Side-chain changes in a nanobody against an ABM domain-containing protein

The starting design was a nanobody modelled against an ABM domain-containing protein from Micrococcales, where it lay across a helical surface and a neighbouring strand. All structures were generated by a model, and the effects on binding were predicted from those interfaces, not measured.

Target sequence: MSKQFYQVIAHYQAIPEKSDEVAANLAQLAEASRNEPDNLSYTVSRALDNPHHFVIIESYGSKAGFAAHRESDHFQQIGVARIIPALEDRTVTAFYGDGSLD

Starting nanobody: EVQLVESGGGLVQAGGSLRLFCAASGFIEDVLFDAWLRQAPGKRREWVALILISGNTLYADSVKDRFTISRDNAKNTVSLQMNSLKPEDTAIYFCARLGVIGPTLWGQGTQVTVSS

Predicted complex (target, then binder):
Amino acid sequence: MSKQFYQVIAHYQAIPEKSDEVAANLAQLAEASRNEPDNLSYTVSRALDNPHHFVIIESYGSKAGFAAHRESDHFQQIGVARIIPALEDRTVTAFYGDGSLD
Amino acid sequence: EVQLVESGGGLVQAGGSLRLFCAASGFIEDVLFDAWLRQAPGKRREWVALILISGNTLYADSVKDRFTISRDNAKNTVSLQMNSLKPEDTAIYFCARLGVIGPTLWGQGTQVTVSS
Repeated sequence: MSKQFYQVIAHYQAIPEKSDEVAANLAQLAEASRNEPDNLSYTVSRALDNPHHFVIIESYGSKAGFAAHRESDHFQQIGVARIIPALEDRTVTAFYGDGSLD
Repeated sequence: EVQLVESGGGLVQAGGSLRLFCAASGFIEDVLFDAWLRQAPGKRREWVALILISGNTLYADSVKDRFTISRDNAKNTVSLQMNSLKPEDTAIYFCARLGVIGPTLWGQGTQVTVSS
């Protein structure tokens, strides 16, 4: 049986005037998130042709690891309090992966 | 399907008060927070107030101490009490619900007009 992980992909569309602020706050959030016990990776990318659009790719050992991420002080203080109010839109998708090509 | 419907908008004189309501139809499993935003003519939609699942609230500086966001979980509603209204508060007001997973849910908006 393949070992499962919990994959999260978030699309953040920043308010244009605030996109550099969002980038800086996302860098801080990513650094803190990588220190979480069940975080396997946390990567932030900024679209080349749309500098106001960010893709966040996060992996956790379990769904419970993502729940712990959302309850963390850094998610509440940086993500909810600073980043989300600077967005025009937000979409989050999550699913289980195992690395196979089935 | 979950839908958000705003109500309570209208015309009010400066200095007056208005209470907006946002009713959710349907159910979303995990809510991160509810919000009110507004869009004034010729401007971008801006956030006004947030209420977290914990009950903690956040406000834009322009409305702090004048507006109060509240949530009634039994009725599945979110409200915005707006006091000491000013002409610059004139806007279409939208409620939004952010779930843990999925897109942001938006209402269609309700017009608030503050006359001098």

Residues are numbered sequentially along each chain, not by an antibody scheme. The binder's CDR3 loop followed the strand, with Gly102 and Thr104 hydrogen-bonded backbone to backbone with the target's Val92 and Arg90. Leu32 and Phe33 of CDR1 and Leu52 and Leu58 of CDR2 covered a hydrophobic helical patch formed by the target's Phe75, Val80, Ala81 and Ile84. From the framework, Trp47 rested against target Pro85, while Arg44 met target Pro16 and formed salt bridges with Glu17 and Glu88.

Trial 1 changed isoleucine 101 to proline and threonine 104 to serine in CDR3. The isoleucine had touched target Val92, and the threonine had bonded to the backbone of target Arg90. The variant scored far below the starting design and could not be placed reliably. Proline restricts the backbone and lacks an amide hydrogen, so it may have disturbed the strand pairing, although the serine could also have contributed.

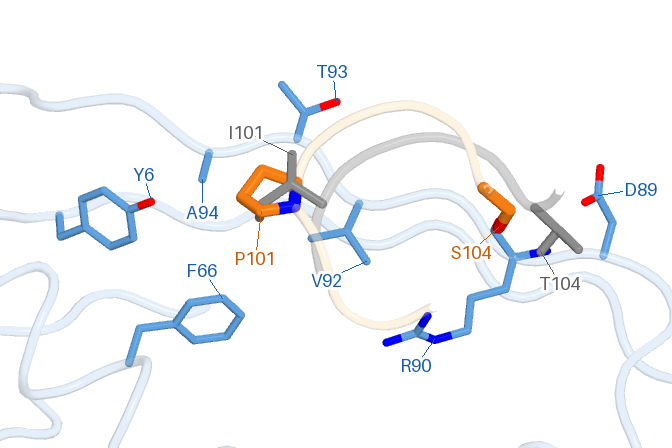
Isoleucine 101 to proline and threonine 104 to serine near target Asp89, Arg90 and Val92, with old side chains gray, new ones orange and target residues blue. Dashes in these pictures mark polar contacts in a single prediction; the discussion ignores those that don't recur across predictions.

Trial 2 changed valine 100 to alanine and isoleucine 101 to histidine. Val100 had lain against the target's Phe66 and Arg70, and Ile101 against its Val92. The calculation strongly disfavored the pair and gave no dependable pose. Shrinking one side chain and making its neighbour polar probably removed useful hydrophobic surface.

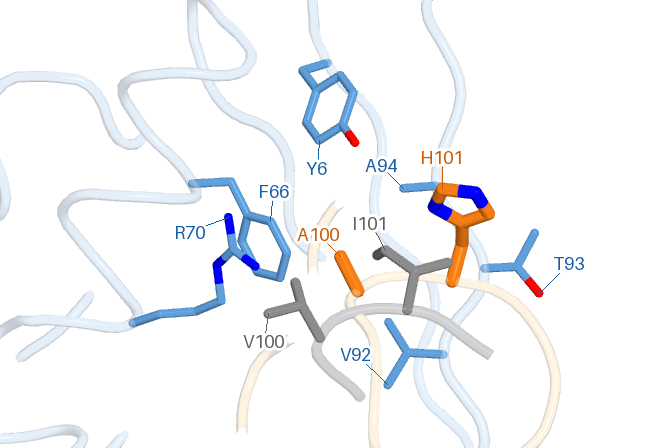
Valine 100 to alanine and isoleucine 101 to histidine, with target Phe66, Arg70 and Val92.

In trial 3, the change was leucine 98 to threonine, at a CDR3 position that leaned on target Arg90. It scored below the starting design. No trustworthy placement emerged, but the short, branched threonine may have covered the arginine's aliphatic stem less well or shifted the loop.

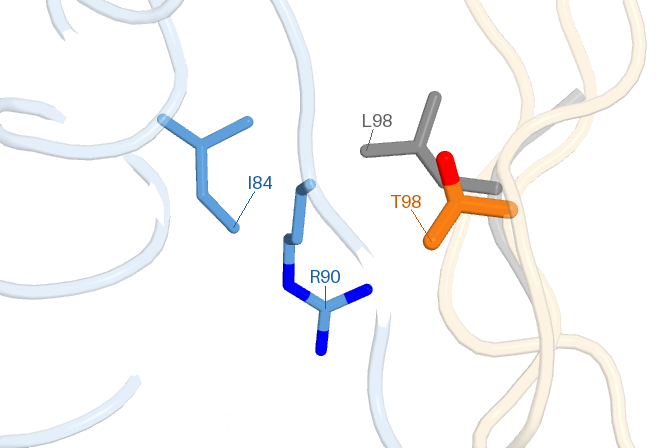
Leucine 98 to threonine beside target Ile84 and Arg90.

Trial 4 combined leucine 52 to tyrosine in CDR2 with proline 103 to asparagine in CDR3. The leucine had contacted target Val80, while the proline only grazed target Arg90 and Thr91. This combination scored far below the starting design, with its position on the target unresolved. Tyrosine may have crowded the helix, or losing proline may have loosened the loop.

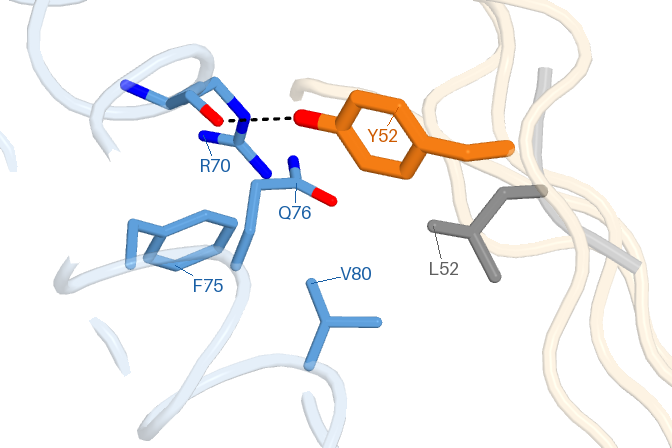
Leucine 52 to tyrosine near target Phe75, Gln76 and Val80.

Trial 5 changed valine 100 to phenylalanine, where the binder met target Phe66 and Arg70. The change was disfavored by the calculation, and the new contacts could not be established. Phenylalanine kept the position hydrophobic, so its bulk or shape was the likelier problem.

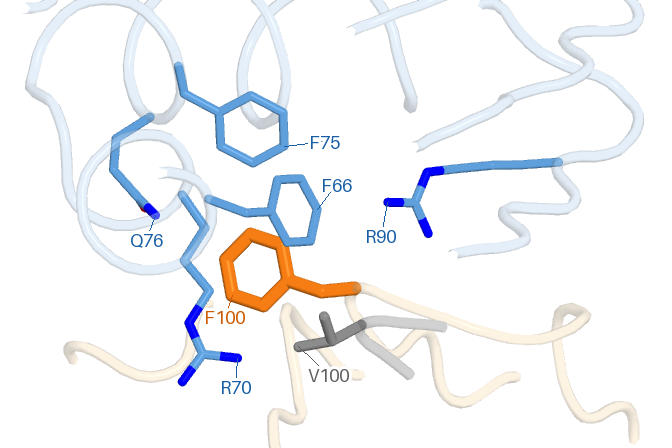
Valine 100 to phenylalanine among target Phe66, Arg70 and Phe75.

Trial 6 changed glycine 99 to leucine and isoleucine 101 to valine. The glycine's backbone had hydrogen-bonded to target Arg90, and the isoleucine had touched target Val92. The variant scored above the starting design and became the working design. Leu99 kept the hydrogen bond, while Val101 reached the target's Thr93 and Ala94 as well as Val92. The smaller valine may have let the loop settle along the strand, and replacing glycine may have stiffened it, but neither change was tested alone.

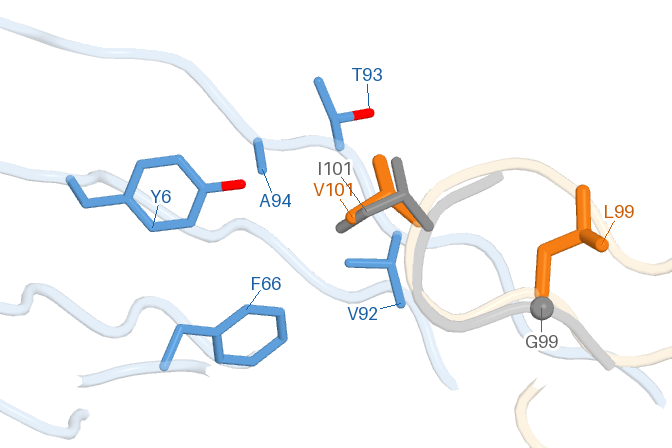
Glycine 99 to leucine and isoleucine 101 to valine, with target Val92, Thr93 and Ala94.

Trial 7 changed leucine 99 to glutamate and glycine 102 to isoleucine. Both old residues had bonded through their backbones, to target Arg90 and Val92 respectively. The result scored far below the working design and had no well-defined pose. A branched side chain at 102 may have obstructed the close approach of the two backbones, and the charge at 99 may have added to the cost.

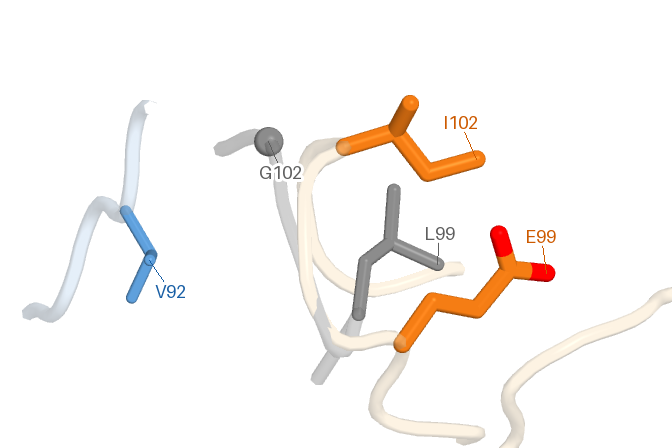
Leucine 99 to glutamate and glycine 102 to isoleucine, with target Val92.

Trial 8 paired leucine 98 to tyrosine with leucine 99 to glutamate. In the working design, Leu98 only brushed the target's Ile84 and Arg90, and Leu99 bonded to that arginine. The pair scored about level with the working design and was not kept. Tyr98 lay against target Arg90, and Glu99 preserved the backbone bond. Aromatic rings often sit well against arginine, but here the fuller contact came with no net gain.

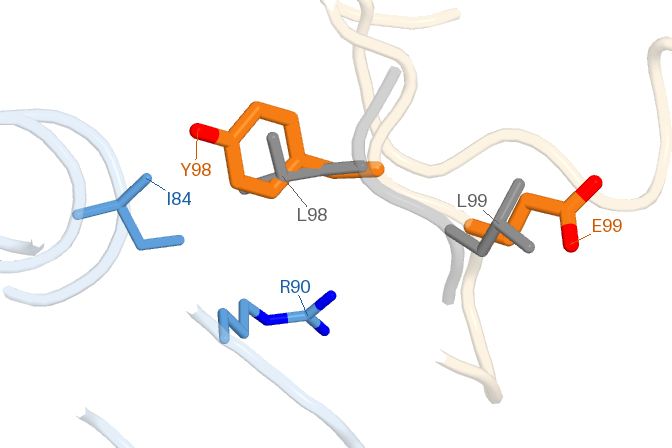
Leucine 98 to tyrosine and leucine 99 to glutamate, with target Ile84 and Arg90.

Trial 9 changed proline 103 to tryptophan, replacing a residue in light contact with target Arg90 and Thr91. The calculation disfavored it heavily and left the complex uncertain. The proline sat between the two binder residues paired with the strand, so its value probably lay in shaping the backbone.

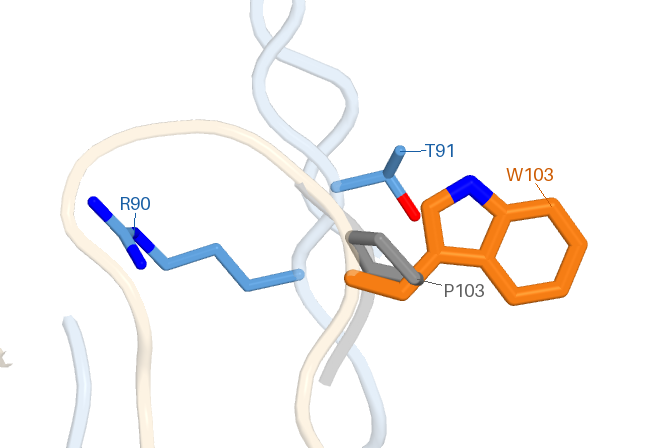
Proline 103 to tryptophan beside target Arg90 and Thr91.

In trial 10, the change was proline 103 to tyrosine, at the same glancing contact with target Arg90 and Thr91. This too scored far below the working design, without a reliable pose. The result again suggested a need for proline's constraint, although a lack of room for large rings would also explain it.

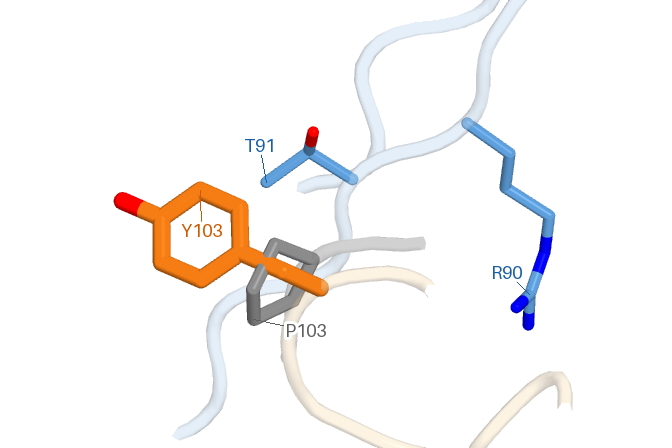
Proline 103 to tyrosine beside target Arg90 and Thr91.

Trial 11 changed leucine 50 to asparagine in CDR2 and leucine 98 to glycine in CDR3. The first leucine had skimmed target Pro85, and the second target Ile84 and Arg90. The calculation neither favored nor disfavored the pair, and the working design stood. Asn50 made marginal contact with the target's Val80, Ile84 and Pro85, and Gly98 with its Arg90. Neither leucine appeared to carry much of the interface at this stage, though opposing effects could have cancelled.

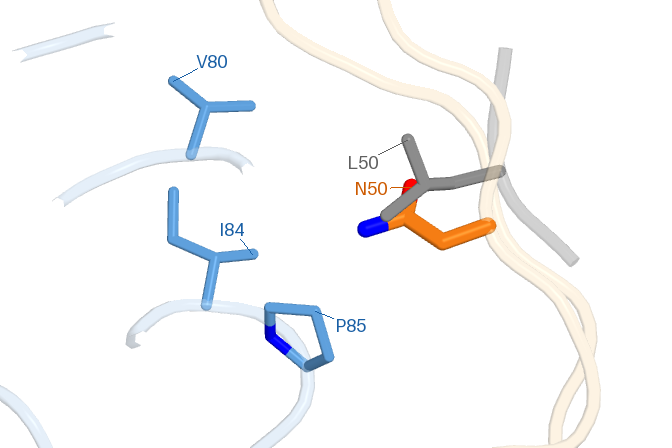
Leucine 50 to asparagine near target Val80, Ile84 and Pro85.

Trial 12 changed leucine 99 to glutamate alone, at a position that met target Arg90 through its backbone. It scored below the working design and could not be positioned with confidence. The contacts did not explain this loss. Since the same glutamate had been tolerated beside Tyr98, its effect seemed to depend on the surrounding loop.

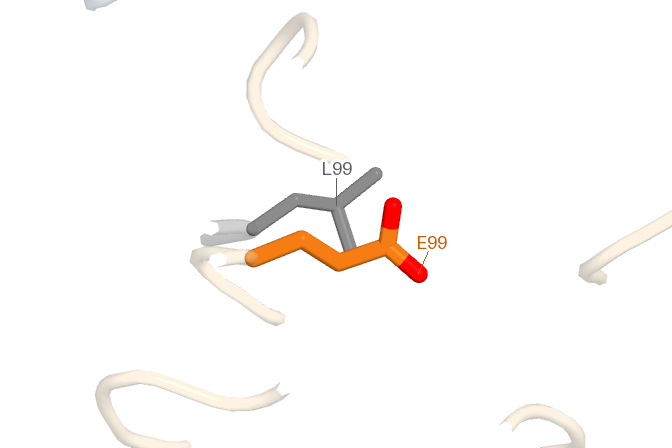
Leucine 99 to glutamate, with no target residue near enough to be drawn.

Trial 13 combined valine 100 to phenylalanine with proline 103 to leucine. The valine had faced target Arg70, and the proline had lightly touched target Arg90 and Thr91. The pair was strongly disfavored, and no credible arrangement was found. Both positions had already proved sensitive, so crowding at 100 and an altered backbone at 103 may each have contributed.

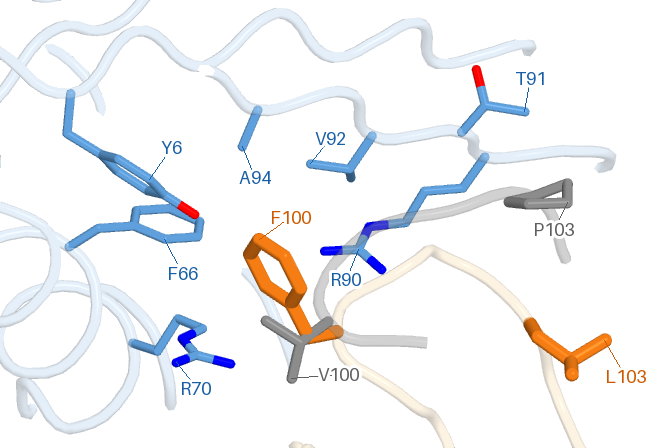
Valine 100 to phenylalanine and proline 103 to leucine, with target Phe66, Arg70, Arg90 and Thr91.

Trial 14 changed leucine 32 to phenylalanine in CDR1, where the leucine had rested against target Phe75. The calculation favored the change, and it joined the working design. Phe32 retained that contact and also reached target Arg90, while the binder's Leu58 picked up target Val80. The broad ring probably helped by spanning the gap between an aromatic residue on the helix and the arginine on the strand.

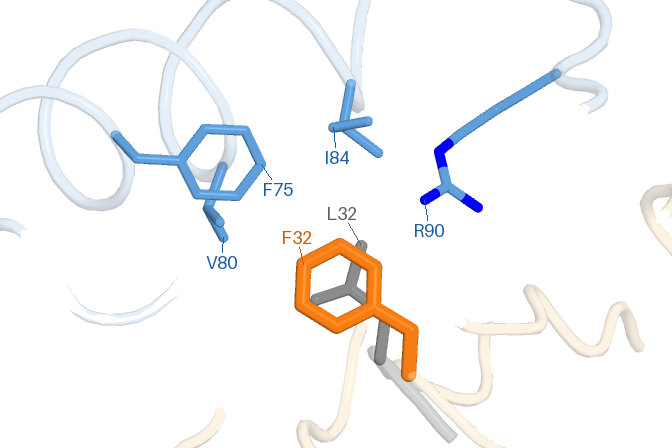
Leucine 32 to phenylalanine among target Phe75, Val80, Ile84 and Arg90.

Trial 15 changed phenylalanine 33 to leucine and leucine 52 to threonine. These residues had been in contact with target Ile84 and Val80 respectively. The variant scored far above the working design and replaced it. Leu33 now only grazed the target's Val80 and Ile84, Thr52 only grazed its Gln76 and Val80, and the binder's Leu58 lost its contact with Val80. These lighter contacts did not themselves explain the gain. In the new design, however, Phe32 also reached target Val80 and Ile84, suggesting that smaller neighbours together let the ring seat more fully.

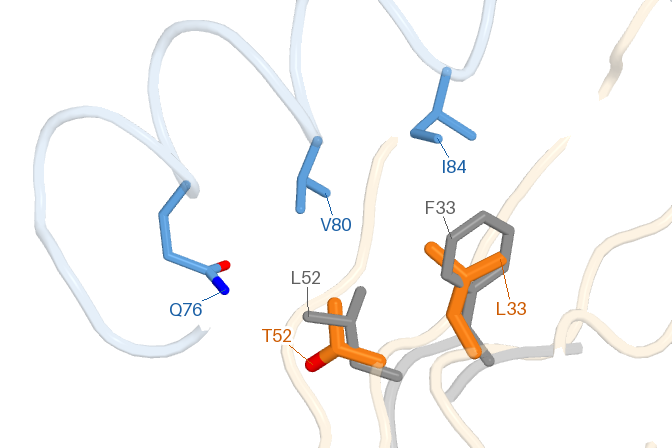
Phenylalanine 33 to leucine and leucine 52 to threonine, with target Gln76, Val80 and Ile84.

Trial 16 changed leucine 98 to valine and leucine 99 to tyrosine. By now Leu98 sat against both Ile84 and Arg90 of the target, and Leu99 still bonded to the arginine. The pair scored far below the working design. Tyr99 kept the backbone bond, but Val98 met only the arginine, and the binder's Thr104 lost a hydrogen bond it had acquired with target Asp89. Shorter reach at 98 or added bulk at 99 may have displaced the loop.

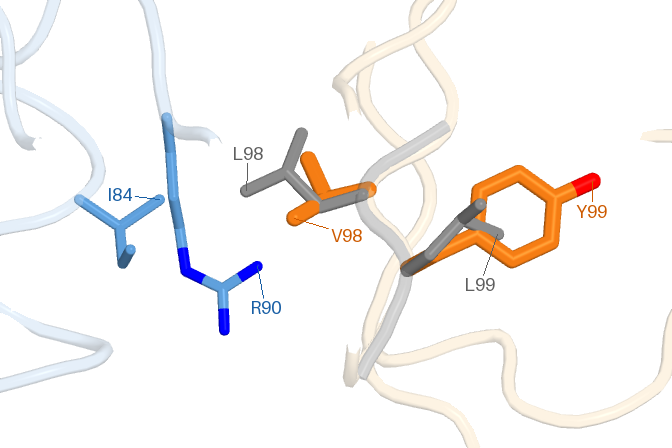
Leucine 98 to valine and leucine 99 to tyrosine, with target Ile84 and Arg90.

Trial 17 changed phenylalanine 32 to methionine and threonine 104 to isoleucine. The ring had touched the target's Phe75, Val80, Ile84 and Arg90, and the threonine had hydrogen-bonded to its Asp89 and Arg90. The variant scored about the same as the working design and was not adopted. Met32 retained target Phe75 and Arg90, and Ile104 touched Asp89 and Arg90 without the hydrogen bonds. The binder's Trp47 gained contact with target Ile84 and hydrogen bonds to the backbones of Ile84 and Leu87, which may have offset the losses.

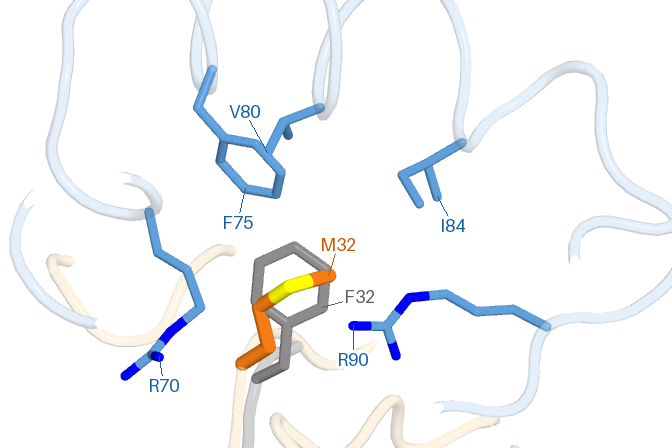
Phenylalanine 32 to methionine among target Phe75, Val80, Ile84 and Arg90.

The best design was that of trial 15, carrying Phe32, Leu33, Thr52, Leu99 and Val101. It scored far above the starting design, and its interface was predicted with confidence.

Final nanobody: EVQLVESGGGLVQAGGSLRLFCAASGFIEDVFLDAWLRQAPGKRREWVALITISGNTLYADSVKDRFTISRDNAKNTVSLQMNSLKPEDTAIYFCARLLVVGPTLWGQGTQVTVSS

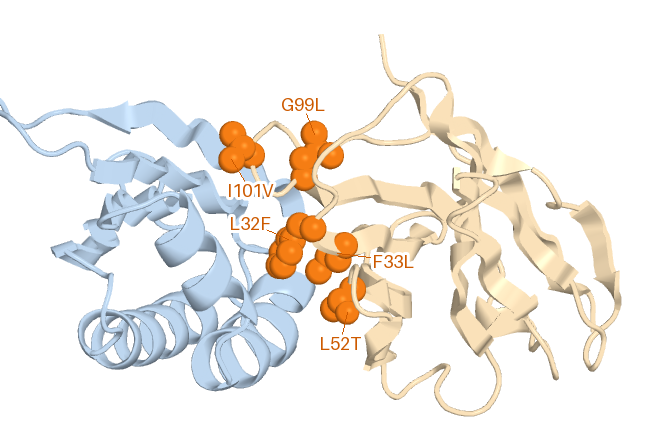
The whole final complex, with the target pale blue, the binder pale orange and side chains that differ from the start as orange spheres.

Along the target's strand, the predictions favored a closely fitted CDR3. Gly102 and Thr104 paired with the backbone of target Val92 and Arg90, Pro103 lay between them, and a compact hydrophobic Val101 covered target Val92 to Ala94. Valine suited position 100 against target Arg70, while leucines at 98 and 99 met target Arg90 by side chain and backbone respectively. Over the helical patch, the predictions favored a large hydrophobic side chain at 32, with the smaller Leu33 and Thr52 nearby. The binder's Arg44 salt bridges and its Trp47 and Leu58 contacts remained in the best design, though those positions were never varied.

The predictions argued against aromatic residues at binder positions 100 and 103, threonine at 98, and glutamate at 99 on its own. Proline or histidine at 101, alanine at 100, isoleucine at 102, valine at 98 and tyrosine at 52 or 99 appeared only in disfavored pairs, so the case against each was less certain.